The target was an AraC-type DNA-binding domain-containing protein from Burkholderiales.

Target sequence: MPQYATIQGHVTYREGDGMPIAIPQGPVELTHAADSVTLSWQESNGAAGLAALPRDQFERYVREGLIALQN

Starting minibinder sequence: HLFRPSKDSAVTARARYDPEAGVWRFEALRLIRDDGSPLVDIVNGNRPFSIAELEALAEEVAPALRAPFRAIIAAFRERARRAQ

Folding the sequences together gives this model.
């Protein structure tokens, strides 16, 4: 069963030296792995957006209230 | 423009599944090789990849990105399964 969370703040993400990518506020699905958490969401154009975040970064966003876990 | 391994080891993607063609059509995907050269660099595209092609990319991508990219492939497989 997928786990869900809500992006409720300005959460950006970057791969390498590329431009920051904003994760849209709203619902995301979570997939946990040992060193990362993968977030996926529905874009307004029907595409799926995905980001695999380092676990420490994900946990910081949760601690700061920018990502809210759904119980 | 060089890859920075610690906080920049994540992978992002944006795509939709095409069930008639059996491929994922990527609007955004950025992958680099171990030496930092670009392997894939899609921005506002419509590039099709099959699962087999995505798995082949995972073998060529920088090792630090391999596990996160395989996690993204697994998430795409799950979304495709639910669309059926």

All structures and changes in binding described here were predicted by a computational model, and none was measured.

The first mutation, L2V, was expected to leave the complex with the target essentially unchanged. Neither leucine nor valine made a lasting target contact from this binder loop. Although binder R16 lost its hydrogen bond to the backbone of target N45, there was no clear cost, and the starting design remained the parent sequence.

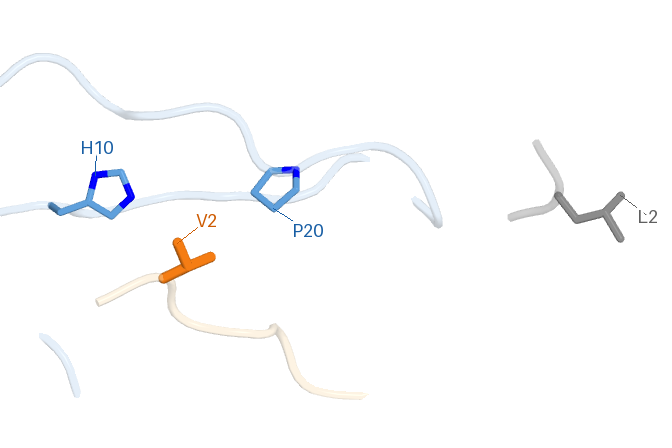
L2V near target H10 and P20, with the old binder superimposed on the new pose (old side chain gray, new orange, target residues blue). Throughout, dashed lines are the polar contacts of just the one model drawn; the discussion ignores those that don't recur across predictions.

Overall, the T12A variant was predicted to bind far more strongly. In the binder's first strand, threonine had rested against target Y13, I21 and A51; alanine kept Y13 and A51 and exchanged I21 for E15. The binder shifted, and its R14 formed a salt bridge with target E15. Removing a branched side chain probably let the strand settle more comfortably. T12A was carried forward.

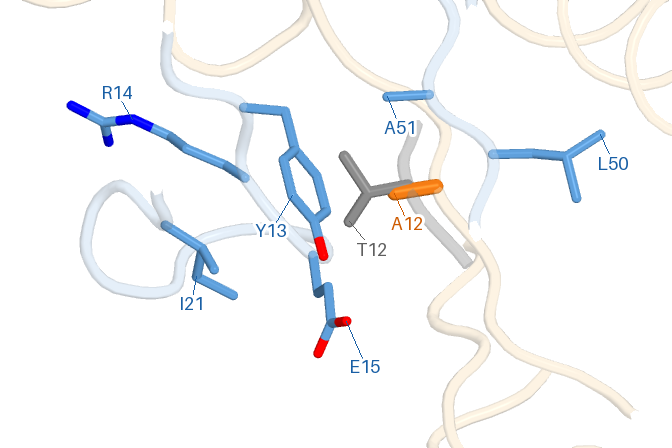
T12A among target Y13, E15, I21 and A51.

Much weaker binding was computed for H1Q/V11Y. Binder H1, in a loop, had only grazed target H10, whereas V11 in the first strand had shared a backbone hydrogen bond with target A52. The variant could not be placed reliably on the target and was discarded. A bulky tyrosine may have disrupted strand pairing, although neither mutation was tested alone.

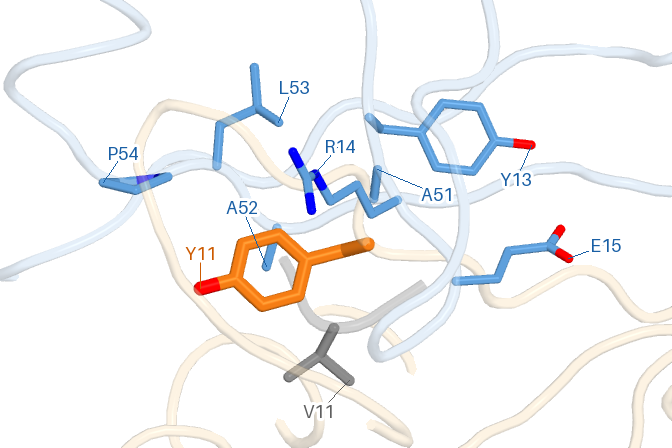
V11Y superimposed on the earlier pose, near target Y13, A52 and P54.

In a word, the prediction for R4Y was worse. The binder's loop arginine had lightly touched target R14, while tyrosine found no stable partner. Binder R82 also gained a hydrogen bond to the target's own Y4. These contacts did not explain the decline, and the parent sequence was kept.

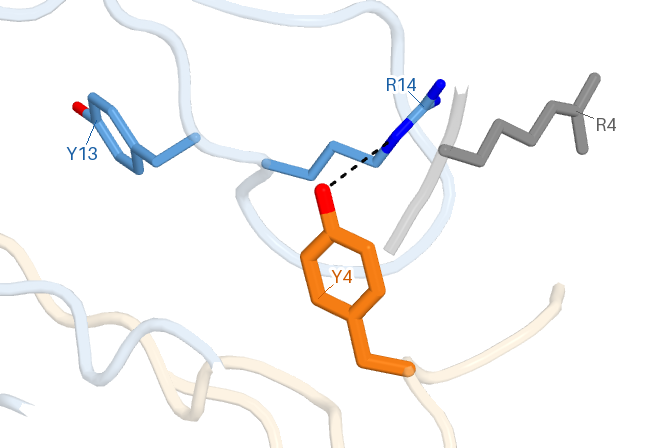
R4Y near target Y13 and R14, with the old binder superimposed on the new pose.

The next variant, S9V/A12M, worsened modelled binding. In the binder loop, the contact of S9 with target P54 gave way to glancing contacts along target A51 to P54. In the first strand, methionine retained target Y13 and E15 but lost A51. Crowding at position 12 was plausible, though the loop mutation may have contributed. Neither was retained.

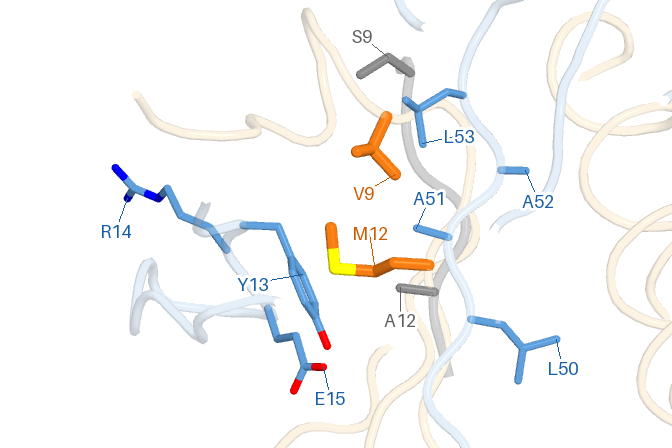
S9V/A12M beside target Y13, E15, A51 and A52.

V11I/R79S was expected to weaken the complex severely. Binder V11 had paired with the backbone of target A52, and R79 in the second helix had lain against target S40, W41 and A48. No dependable arrangement emerged for the variant, so strand distortion could not be distinguished from lost helix contacts. The pair was dropped.

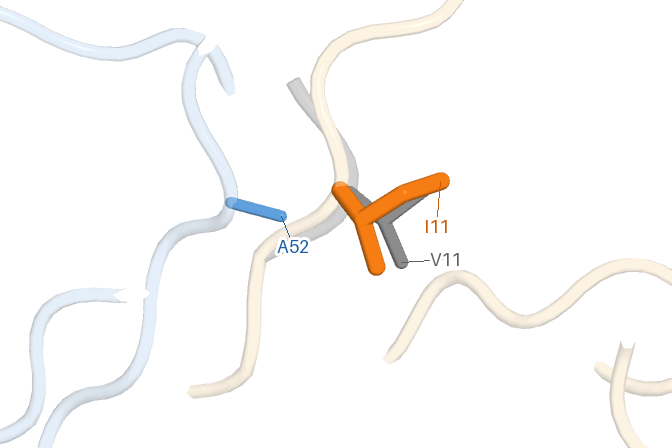
V11I beside target A52.

All told, the P68R variant bound far more strongly in the model. Proline in the binder's second helix had only brushed target S36, T38 and A52. Arginine formed a salt bridge with target D35 and lay against S36, A52 and P54, suggesting that a long, positive side chain suited this acidic site. As the binder shifted, its D8 gained a backbone hydrogen bond to target Q57, and its A10 met target Y13 and the backbone of target R14. Binder A12 and R14 lost their contacts with target E15. P68R entered the parent sequence.

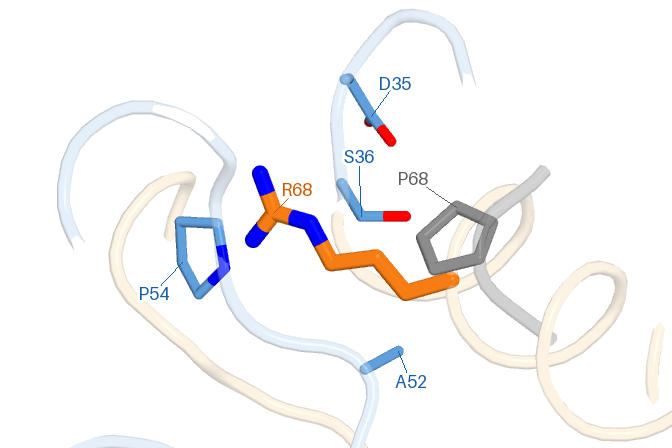
P68R with target D35, S36, A52 and P54.

The calculation for F3Y gave essentially unaltered binding. Phenylalanine in the binder loop had touched target G16, and tyrosine reached target E15 as well. The added hydroxyl apparently offered little, and phenylalanine was kept.

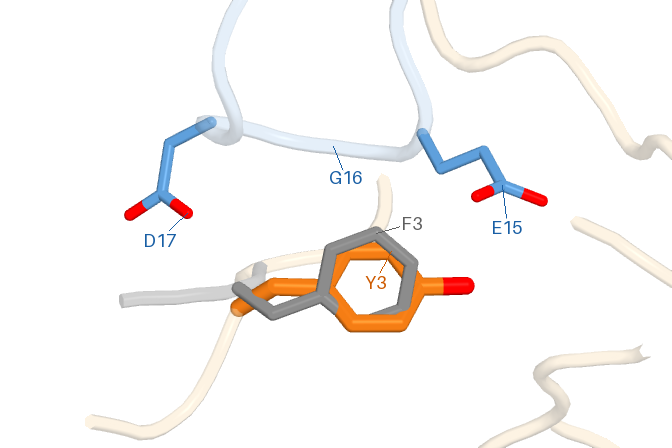
F3Y beside target E15, G16 and D17.

Put briefly, A12M/R14W was predicted to be much worse. In the first strand, methionine kept alanine's contacts with target Y13 and A51, adding W41 and a backbone hydrogen bond to E15. Binder R14 had touched target E43 and A47; tryptophan met target W41, E43 and G49 and hydrogen-bonded to E43. The added contacts did not account for the loss, though two bulky residues may have strained the strand pairing. The variant was set aside.

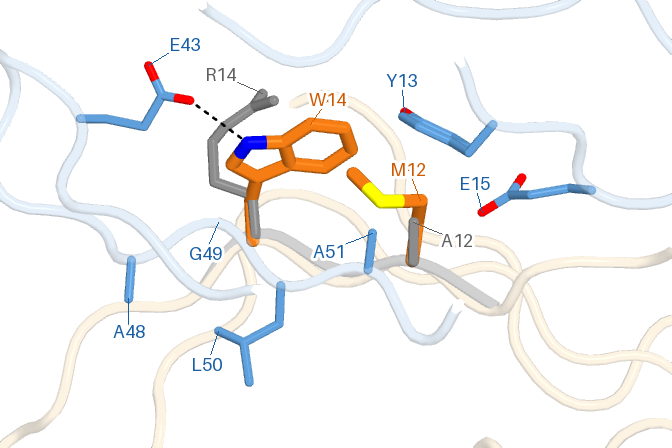
A12M/R14W among target Y13, E15, E43, G49 and A51.

A67S, in turn, tended to leave predicted binding alone. Alanine in the second helix had scarcely reached target D35, whereas serine hydrogen-bonded to it. Such a bond may merely replace one to water, and the mutation was not adopted.

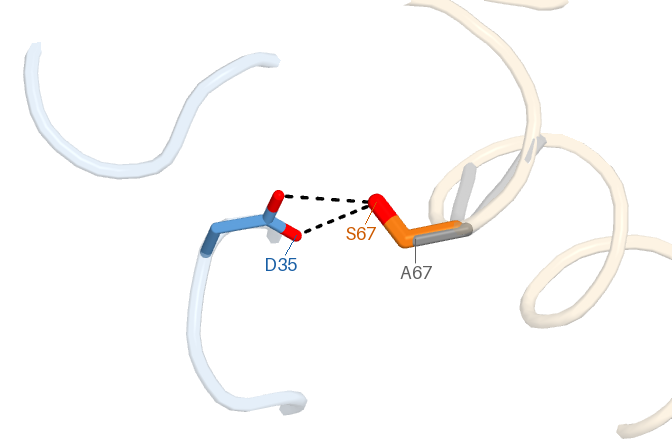
A67S beside target D35.

A28R/I72M was expected to strengthen the complex. Binder A28, in the second strand, had lacked a consistent partner, whereas arginine formed a salt bridge with target E15. In the second helix, I72 had contacted target L50, A51 and A52, of which methionine kept only L50. Binder R79 gained contact with target S40, while binder R68 left target A52. The new charge pair offered a plausible explanation, but its effect was not isolated. Both mutations were carried forward.

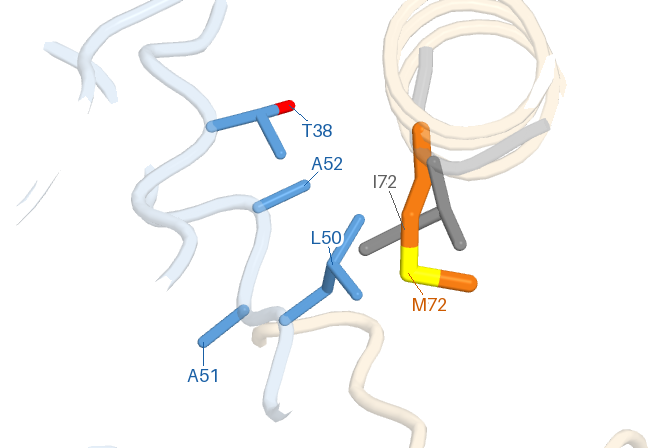
I72M near target T38, L50, A51 and A52.

Taken together, the mutations in E27S/R68T gave far weaker predicted binding. Serine in the second strand lost the hydrogen bond from binder E27 to target N45. Threonine in the second helix touched only target A52, giving up arginine's salt bridge with target D35 and contacts with S36 and P54. Both replacements were probably too short to reach the former partners, and new bonds from binder R14 to target Y13 and E43 did not compensate. The parent sequence stood.

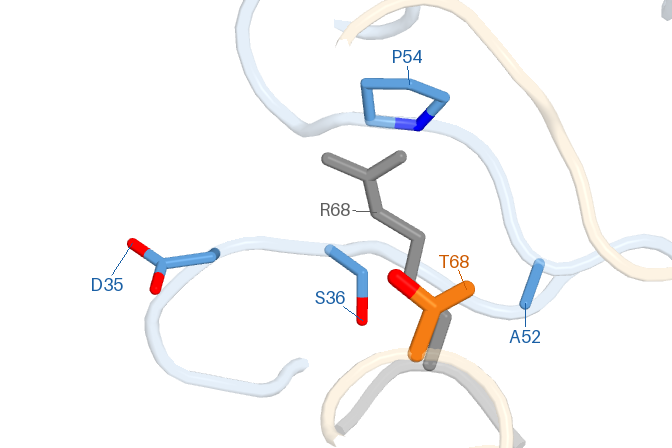
R68T with target D35, S36, A52 and P54.

Tighter binding was computed for A12G/A75V. Glycine in the first strand only skimmed target Y13, E15, L50 and A51, where alanine had rested on Y13, E15 and A51. In the second helix, valine extended alanine's contact with target T38 to T31 and L50. Binder M72 gained target A51, although binder R79 lost target E29 and S40, and binder S9 its hydrogen bond to target G16. A slimmer strand and a fuller hydrophobic helix face may have complemented each other. Both mutations joined the parent sequence.

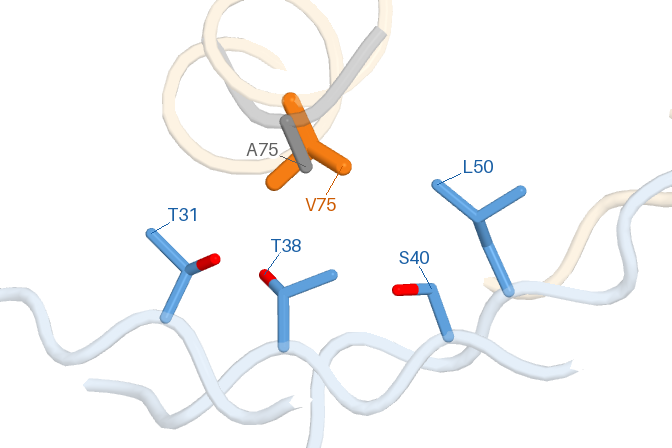
A75V among target T31, T38, S40 and L50.

The prediction for A10F was, in short, much worse. Alanine in the binder loop had contacted target Y13 and L53 and shared a backbone hydrogen bond with target R14. Phenylalanine added target P54 and Q57 but lost that bond, and binder D8 lost its bond to target Q57. The ring probably displaced the loop, and alanine was retained.

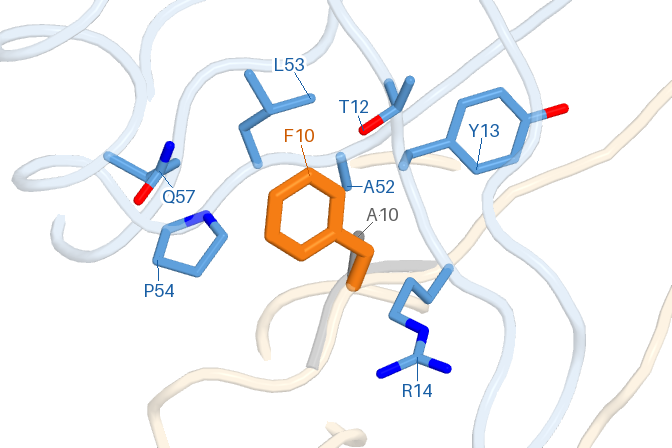
A10F among target Y13, R14, L53, P54 and Q57.

Next came A62S/M72I, which left modelled binding about the same. Binder loop position 62 had no persistent target contact with either residue. Isoleucine at 72 touched target L50 and A52 in place of methionine's L50 and A51, and binder R4 and S9 gained hydrogen bonds to the target backbone. Either hydrophobic residue thus seemed acceptable at 72, and the parent sequence was unchanged.

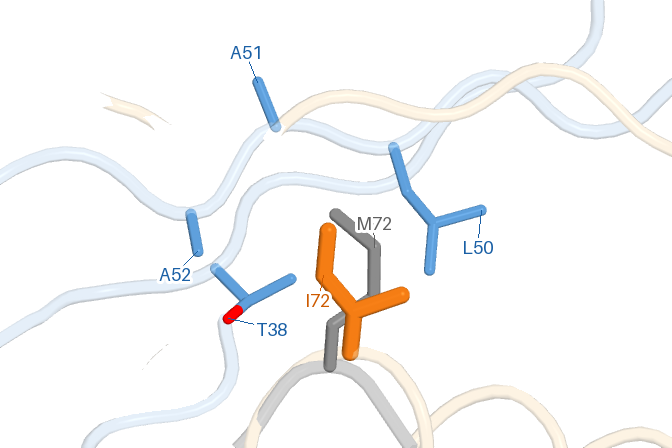
M72I near target T38, L50, A51 and A52.

A15Q/R16V was expected to weaken the complex. In the first strand, glutamine preserved the backbone bond to target A48, while valine kept contact with target A47 but lost arginine's hydrogen bond to the backbone of target N45. Binder E27 also lost its bond to that asparagine. These losses may have outweighed gains elsewhere, including a salt bridge between binder R14 and target E43. Neither mutation was kept.

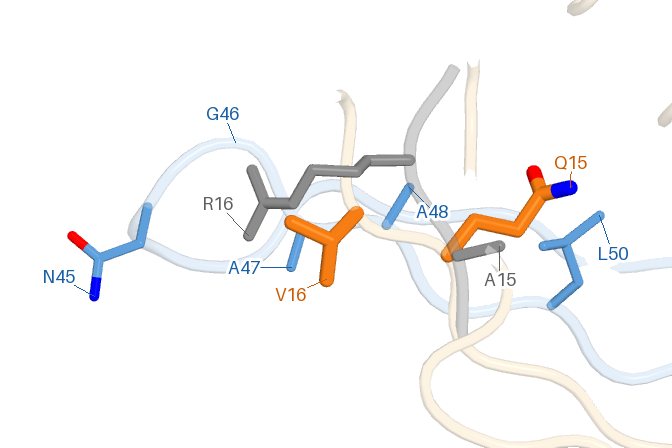
A15Q/R16V alongside target N45, G46, A47 and A48.

On balance, the K7S variant was predicted to bind no differently. Lysine and serine alike made only marginal contact with target P54, suggesting that this binder loop side chain mattered little. Lysine stayed.

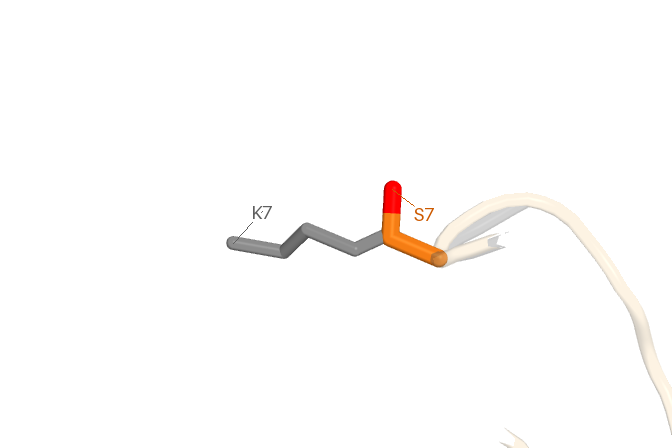
K7S, with no target residue close enough to be drawn.

For A71Y/M72Q, computed binding was far weaker. In the second helix, A71 had lightly touched target A33, S36 and T38, whereas tyrosine settled against A33. Glutamine at 72 kept target L50 but lost A51, and binder V75 lost target T31. A large ring may have displaced the helix, or a polar amide may have suited the hydrophobic surface poorly. The variant was rejected.

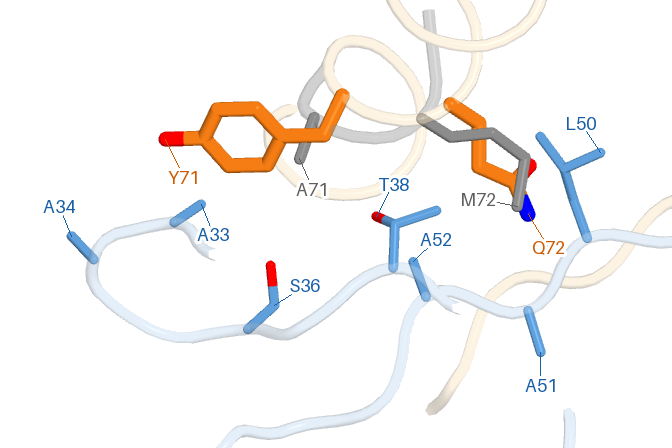
A71Y/M72Q near target A33, S36, T38, L50 and A51.

The best design overall was therefore T12G/A28R/P68R/I72M/A75V, which was predicted to bind far more strongly than the starting minibinder, through a confidently modelled interface.

Final sequence: HLFRPSKDSAVGARARYDPEAGVWRFERLRLIRDDGSPLVDIVNGNRPFSIAELEALAEEVAPALRARFRAMIAVFRERARRAQ

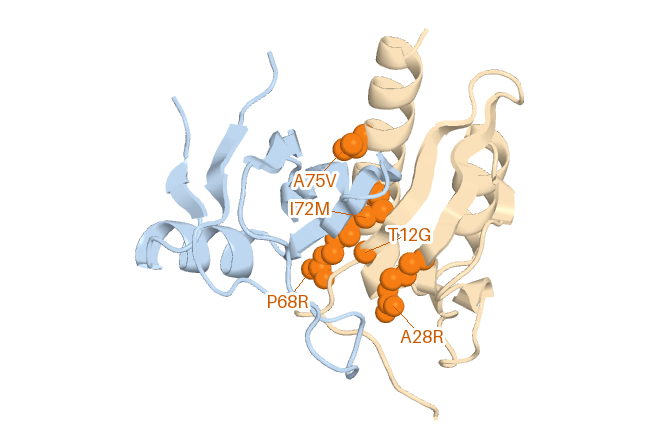
The final complex, with the target pale blue, the binder pale orange and side chains that differ from the start as orange spheres.

The predictions favored a binder whose V11, A13 and A15 paired through the backbone with target A52, L50 and A48. Small residues suited the start of this strand: alanine at 10, bonded to the backbone of target R14, and alanine or, alongside A75V, glycine at 12. The second helix was best served by a hydrophobic face over target L50, comprising methionine or isoleucine at 72, V75 and F76. Around this core, binder R68, R28 and R82 met target D35, E15 and E29, respectively, with the clearest evidence for R68, while binder R16 and E27 hydrogen-bonded to target N45.

The predictions disfavored phenylalanine at binder position 10, threonine at 12 and tyrosine at 4. On the less certain evidence of paired mutations, they also argued against enlarging positions 11, 12, 14 or 71, placing a polar residue at 72, or shortening the side chains that reached target D35 and N45. Additional contacts alone did not ensure better predicted binding.